The target is the crossover junction endodeoxyribonuclease RusA from Thermincola ferriacetica: MLEKITLIIPGRPVPMVRMTRRGKYVKPRAQQYLDYLNAIAGYCYTVRPRPLLWDNISVDAAVYLPEGRRGDLDNYLKAFLDGLQRGGVFTDDKIVTEARVKIIPCPRGREKAEITIRKIG

The starting design was an 89-residue minibinder: QKSAREELEKAIQELEEKLLRKRRASSGSSSSDGSVTYTTEALVELYKDPEYQRFLEKMAEIYREEGNTNLENAAKAFIKMAKAAMAAQ

Computed backbone of the complex, before any changes:
Amino acid sequence: MLEKITLIIPGRPVPMVRMTRRGKYVKPRAQQYLDYLNAIAGYCYTVRPRPLLWDNISVDAAVYLPEGRRGDLDNYLKAFLDGLQRGGVFTDDKIVTEARVKIIPCPRGREKAEITIRKIG
Amino acid sequence: QKSAREELEKAIQELEEKLLRKRRASSGSSSSDGSVTYTTEALVELYKDPEYQRFLEKMAEIYREEGNTNLENAAKAFIKMAKAAMAAQ
Repeated sequence: MLEKITLIIPGRPVPMVRMTRRGKYVKPRAQQYLDYLNAIAGYCYTVRPRPLLWDNISVDAAVYLPEGRRGDLDNYLKAFLDGLQRGGVFTDDKIVTEARVKIIPCPRGREKAEITIRKIG
Repeated sequence: QKSAREELEKAIQELEEKLLRKRRASSGSSSSDGSVTYTTEALVELYKDPEYQRFLEKMAEIYREEGNTNLENAAKAFIKMAKAAMAAQ
């Protein structure tokens, strides 16, 4: 019985970009963010069933980044949750009852995200 | 309402199960703990199968016709990522 799914997504993780009422201020980063959401959703395409038939889930995310400038930790988590929902893994985000995110240092060129989804209950 | 989508999704699922079972047997990475890991290599192995490729592309067309932009884009993103990874091999 399937109870854990791990997605390993290559490439530098992109954090959520705030959409202001003036949206135009963040348009280039907004497109980068949307492209990343589409990439996450692409990896979700093989998840079966979609949506998952689990009552509650936990989401653990590891963000592999080189030392240096990066986005805020919580915005990476929001990007992953948005991507999973866009990919159809869940429709009601209330089933996500536990969520964790951490930054793991890595060499340049080894950037990736590891997203682990576990069945709860 | 009964739809080509449902028939195609069933066919894709059956093919994925067949391909993933073969892959697990060949790699020895079969997991009895109820876990699965999706990597770029796994996605490429699925996409390399010409029948899977045809089914996935047809599925993207169906999502487009249904107006399901998110899943259409997800299928296109999968195709793009799998093609890029194959070219890099």

The site spanned a target strand from Lys4 to Ile8, a helix displaying Tyr43, Tyr45 and Thr46, and a loop carrying Arg48 and Arg50. The binder paired its own strand with the target's and set its helices against the rest. All structures and effects described here come from a structural model and remain predictions, untested by experiment.

The first mutant changed the binder's serine 35 to glutamate and phenylalanine 78 to threonine. Predicted affinity fell sharply, and the model could not place the binder reliably. Ser35 had rested against target Lys4, while Phe78 had covered target Gly42, Tyr45 and Thr46. Glycine leaves room for a large ring that threonine probably cannot fill, though either substitution could be responsible.

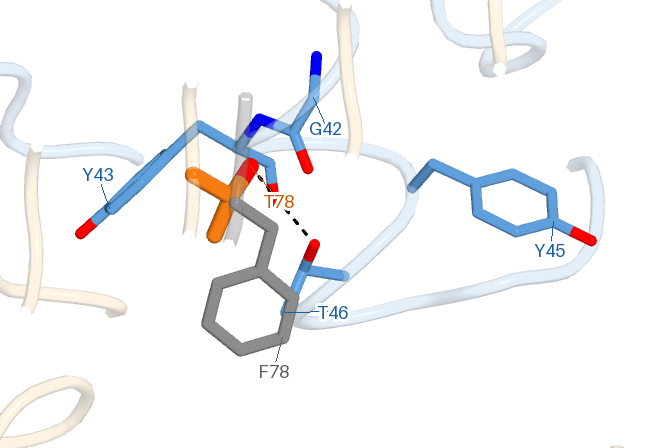
Phenylalanine 78 to threonine, with the old side chain gray, the new one orange, and target Gly42, Tyr43, Tyr45 and Thr46 blue. Only one of the repeated predictions is pictured each time, with dashes for its possible hydrogen bonds; a bond that most other predictions lack is treated as absent in the text.

Changing valine 36 to serine sent computed binding far down and left the pose uncertain. Val36 had packed against target Leu2 and Ile5 while its backbone hydrogen-bonded to Lys4 and Thr6. Serine likely offers too little nonpolar surface, and it favors strands less than valine does.

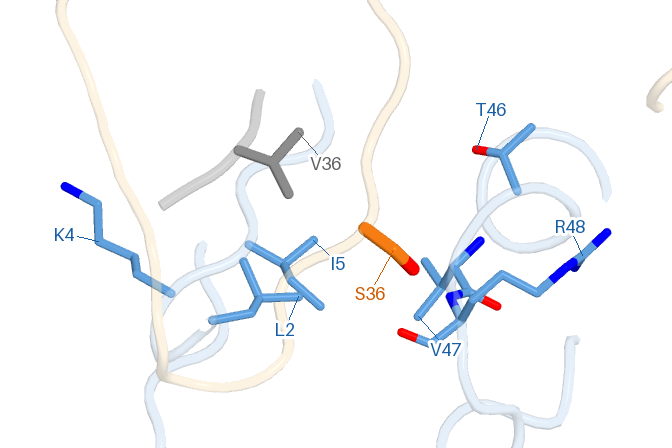
Valine 36 to serine, overlaid on the earlier pose near target Leu2, Lys4 and Ile5.

Leucine 43 to proline with leucine 56 to arginine was predicted to bind much worse, with no dependable docking. The leucines had touched target Tyr43 and Tyr45, respectively. Proline can disrupt a helix and arginine brings a long, charged side chain, so either might have done the damage.

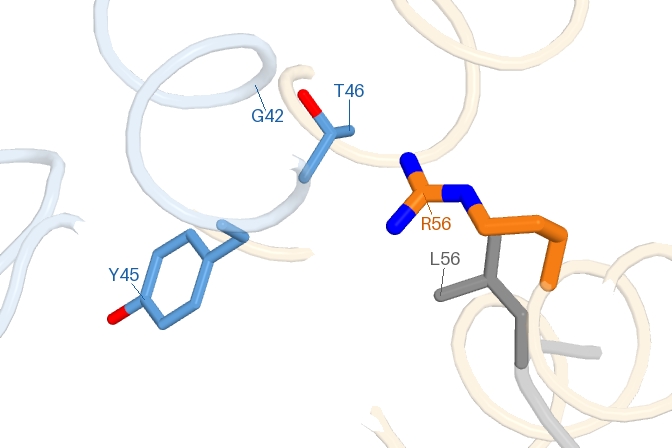
Leucine 56 to arginine, near target Gly42, Tyr45 and Thr46.

Valine 36 to tryptophan underperformed in silico, and the binder's position was unresolved. Tryptophan is hydrophobic but may be too bulky to sit where valine had, against target Leu2 and Ile5.

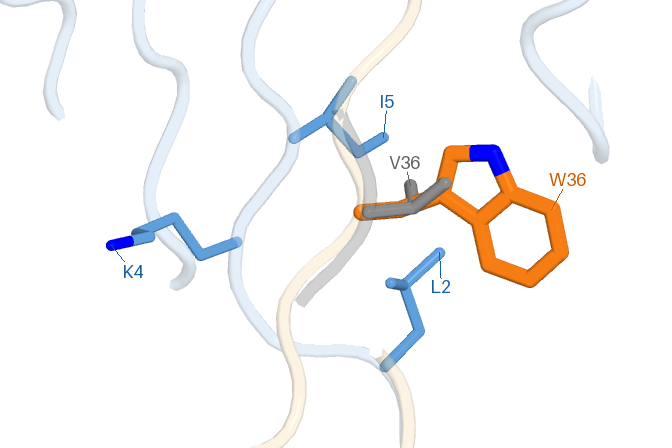
Valine 36 to tryptophan, near target Leu2, Lys4 and Ile5.

Another mutant combined methionine 59 to tyrosine, tyrosine 63 to lysine, alanine 77 to glycine and methionine 81 to leucine. Predicted affinity fell, and no convincing complex emerged. Met59 and Ala77 had only grazed the target, but Tyr63 had engaged target Tyr45 and Arg50, and Met81 had covered target Ala39, Gly42 and Tyr43. Lysine near an arginine, or glycine within a helix, could be unfavorable, but neither was tested alone.

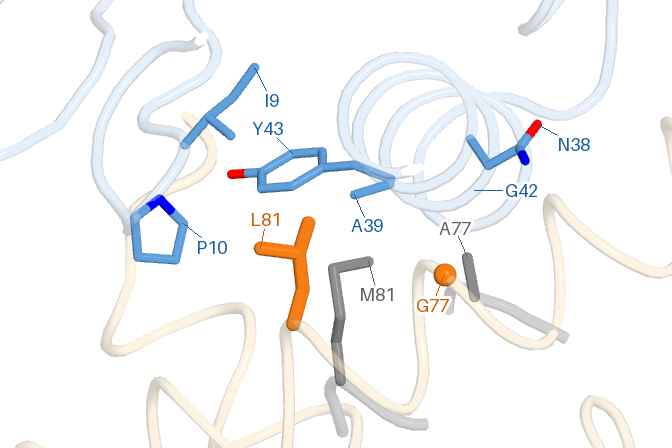
Methionine 81 to leucine and alanine 77 to glycine, near target Asn38, Ala39, Gly42 and Tyr43.

With leucine 71 to methionine and alanine 77 to serine, computed binding went up. Both original residues had made only glancing contact. The flexible Met71 reached target Tyr45, Arg50 and Gly87, and the Ser77 hydroxyl hydrogen-bonded to the backbone of target Asn38. Meanwhile, the salt bridge to target Arg48 passed from binder Glu16 to Glu9. Either substitution may have helped, and both were kept in the best design so far.

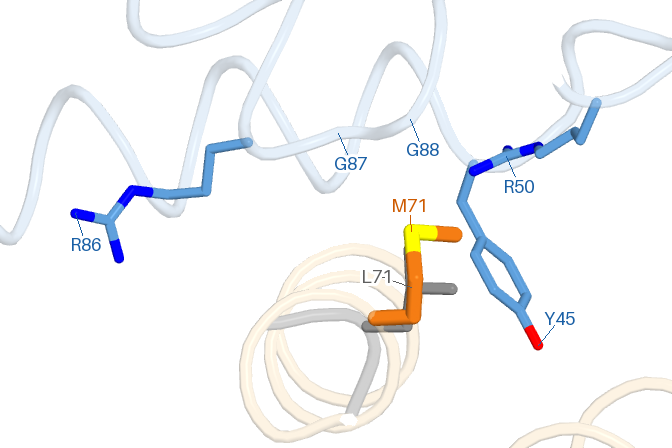
Leucine 71 to methionine, near target Tyr45, Arg50 and Gly87.

Changing leucine 56 to serine raised predicted affinity greatly. Leucine had simply packed against target Tyr45, whereas serine kept contact and added a hydrogen bond, suggesting that this tyrosine suits a small polar partner. Binder Tyr63 and Met71 came off that ring, while Glu9 and Tyr63 bonded to target Arg50 and Ile12 met target Arg48, so the wider rearrangement may also have contributed. Ser56 was carried forward.

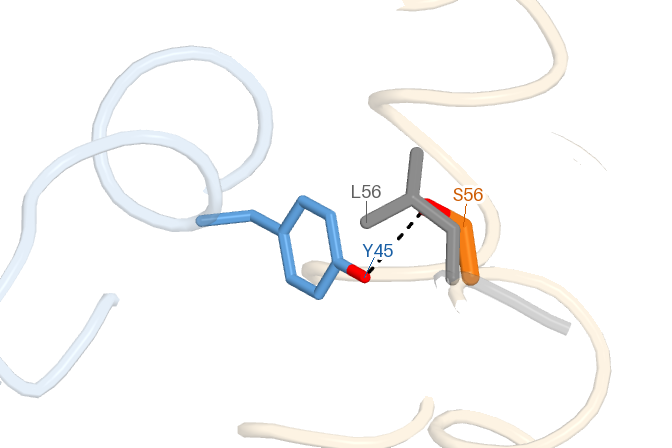
Leucine 56 to serine, beside target Tyr45.

Leucine 43 to tyrosine with alanine 75 to valine was expected to hurt badly. The binder's new tyrosine hydrogen-bonded to the backbone of target Tyr43, and Val75 touched target Tyr45 as alanine had. However, binder Thr40 lost its hydrogen bond to target Tyr43, and Glu9 and Ile12 lost their hold on target Arg48. The extra bulk may have shifted the binder.

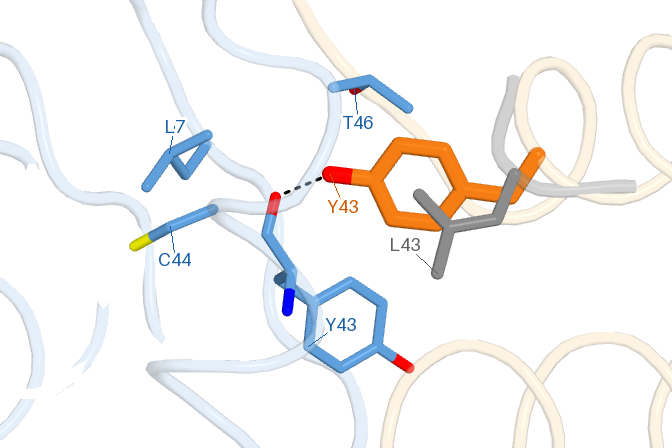
Leucine 43 to tyrosine, near target Leu7, Tyr43 and Thr46.

Isoleucine 12 to leucine with methionine 81 to isoleucine left computed binding about level, and neither was kept. Leu12 still lay against target Arg48, and Ile81 retained target Ala39 and Tyr43 but lost Gly42. These similar hydrophobic side chains seemed to do much the same job.

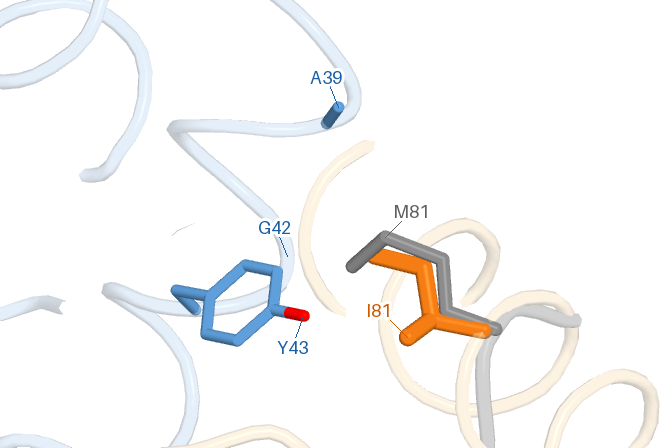
Methionine 81 to isoleucine, near target Ala39, Gly42 and Tyr43.

For isoleucine 12 to serine with alanine 74 to phenylalanine, predicted affinity dropped steeply, and the pose became unreliable. Ile12 had leaned on target Arg48, and Ala74 on target Ala41. A phenyl ring may not fit where two alanines met, though the loss of isoleucine's packing could also matter.

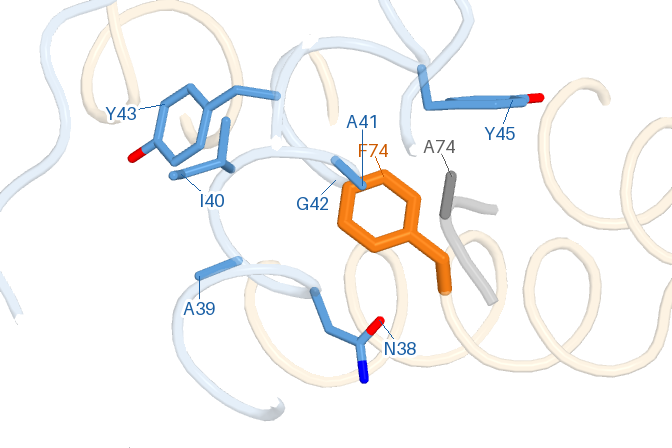
Alanine 74 to phenylalanine, overlaid on the earlier pose near target Asn38, Ala41 and Tyr45.

A mutant with serine 35 to glutamine and alanine 75 to leucine was predicted to bind worse. Gln35 added a hydrogen bond to target Lys4, and Leu75 stayed against target Tyr45, but binder Glu9 lost its salt bridges to target Arg48 and Arg50, and Ile12 left Arg48. Both mutants that enlarged Ala75 loosened these distant contacts, hinting at limited room, although each carried another substitution.

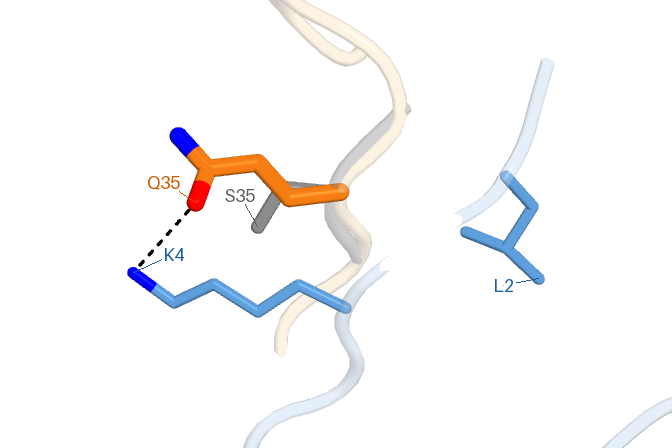
Serine 35 to glutamine, near target Leu2 and Lys4.

Methionine 81 to isoleucine alone made little difference in silico and was not adopted. Isoleucine covered the same target residues, Ala39, Gly42 and Tyr43. Binder Ser56 lost its hydrogen bond to target Tyr45 without evident cost, so that bond may not fully explain serine's advantage.

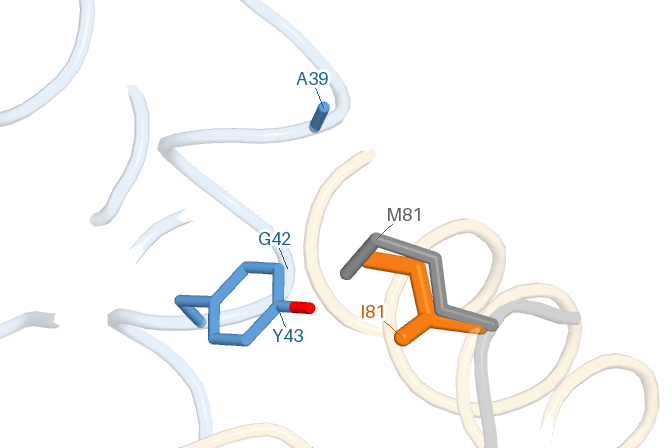
Methionine 81 to isoleucine, beside target Ala39, Gly42 and Tyr43.

Computed binding went down with valine 36 to threonine and serine 77 to asparagine. Thr36 preserved the strand pairing but lost valine's packing on target Leu2. Asn77 still touched target Asn38 but no longer hydrogen-bonded to its backbone. Either loss could account for the decline.

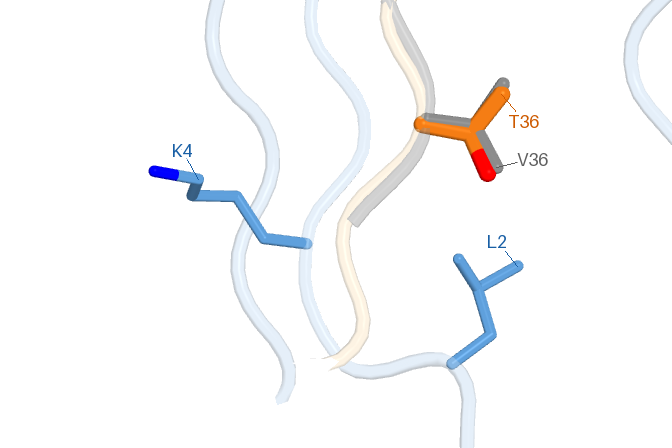
Valine 36 to threonine, near target Leu2 and Lys4.

Glutamate 16 to aspartate with serine 56 to arginine underperformed by a wide margin in silico, leaving no trustworthy pose. Glu16 had formed a salt bridge with target Arg48, which the shorter aspartate might struggle to reach. Arginine in place of Ser56 could crowd target Tyr45; it had now appeared in two poor mutants, though never alone.

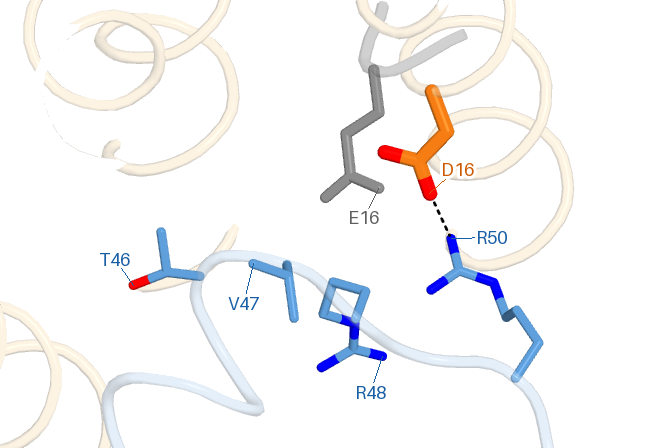
Glutamate 16 to aspartate, near target Val47, Arg48 and Arg50.

Threonine 39 to tyrosine lowered predicted affinity sharply. Threonine had packed on target Ile8, whereas tyrosine found no lasting partner, and binder Glu9 and Ile12 also let go of the target's arginine loop. This position just past the binder's strand appears to need a compact side chain.

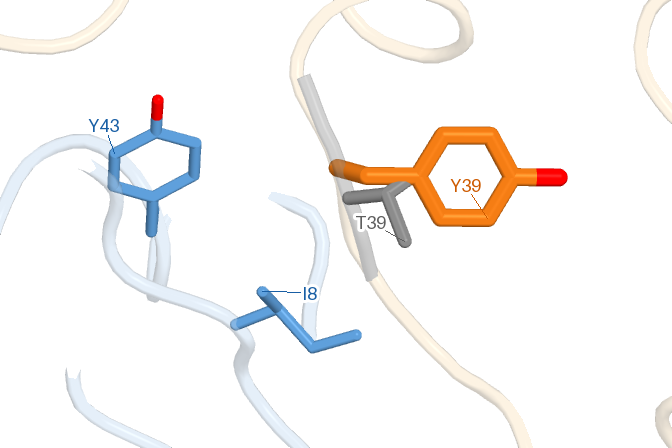
Threonine 39 to tyrosine, near target Ile8 and Tyr43.

The next mutant joined isoleucine 12 to leucine, glutamate 16 to phenylalanine, glycine 34 to threonine and tyrosine 38 to valine. It outperformed the best design so far in silico, and all four were kept. Phe16 gave up a salt bridge but spread across target Thr46, Val47 and Arg48, while Leu12 remained on Arg48. Val38 maintained the strand pairing and target Leu7 contact, trading Ile5, Thr46 and Val47 for Tyr43. Thr34 added packing on target Glu3. Phe16 may have taken over surface that Tyr38 vacated, but no substitution can be credited alone.

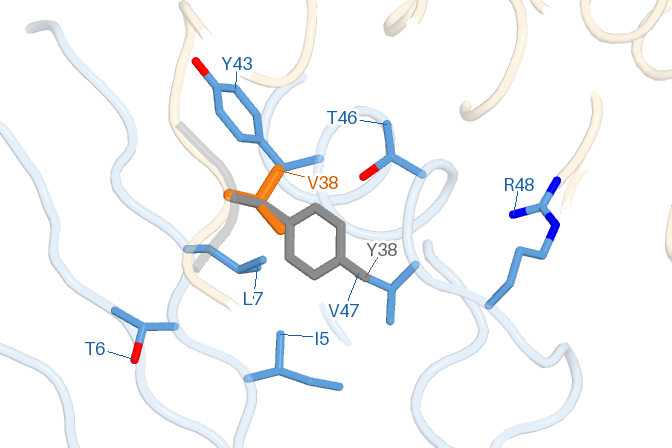
Tyrosine 38 to valine, near target Ile5, Leu7, Tyr43, Thr46 and Val47.

Leucine 46 to phenylalanine was expected to hurt. The ring touched target Thr46 as leucine had, but binder Phe16 lost that residue, and Leu12 and Gln13 slipped off target Arg48. Despite new packing elsewhere, the larger side chain may have nudged the binder's first helix aside.

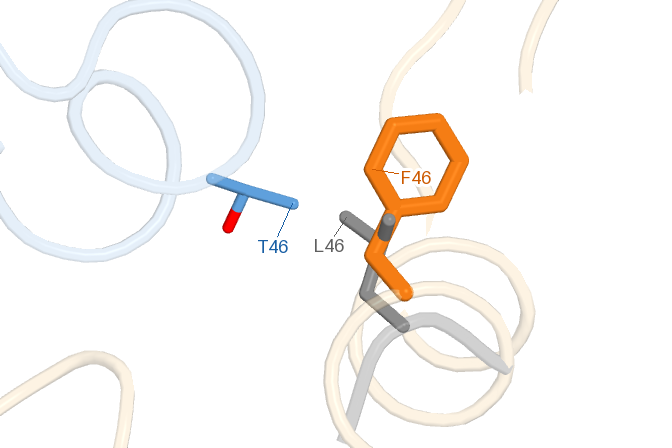
Leucine 46 to phenylalanine, beside target Thr46.

In this newer background, methionine 81 to isoleucine left predicted affinity essentially unchanged, and methionine stayed. Isoleucine held target Ala39 and Tyr43 without Gly42, suggesting that the Gly42 contact was dispensable here.

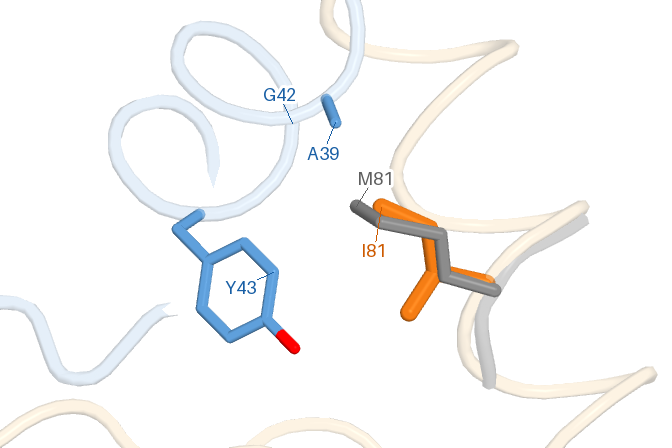
Methionine 81 to isoleucine, with target Ala39, Gly42 and Tyr43.

The best design overall carried Leu12, Phe16, Thr34, Val38, Ser56, Met71 and Ser77. It had a confidently modelled interface and was predicted to bind far better than the start: QKSAREELEKALQELFEKLLRKRRASSGSSSSDTSVTVTTEALVELYKDPEYQRFSEKMAEIYREEGNTNMENAAKSFIKMAKAAMAAQ

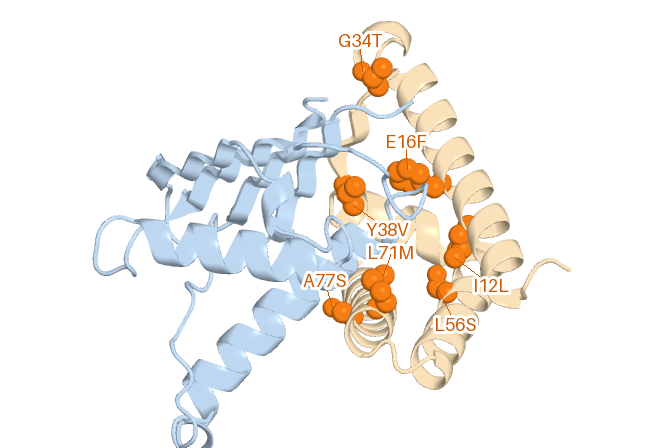
The final complex, with the target pale blue, the binder pale orange and the substituted side chains as orange spheres.

For this target, the predictions favor a binder strand paired with target Lys4, Thr6 and Ile8, with valine at binder position 36 and compact threonine at 39. Against the target helix, they most clearly favor a small polar residue at 56, facing Tyr45. The best design also placed an aromatic ring at 78 over target Gly42 and a serine at 77 beside Asn38, while methionine and isoleucine served equally at 81. At target Arg48, the favored arrangement combined an acidic residue at binder position 9 with hydrophobic ones at 12 and 16.

The predictions argue against polar or oversized residues at 36, and against aromatic rings at 39 and 46. Less certainly, since these came with other substitutions, they disfavor arginine at 56, proline or tyrosine at 43, and enlarging the alanines at 74 and 75. A new local hydrogen bond did not rescue mutants that lost their grip on the target's arginine loop.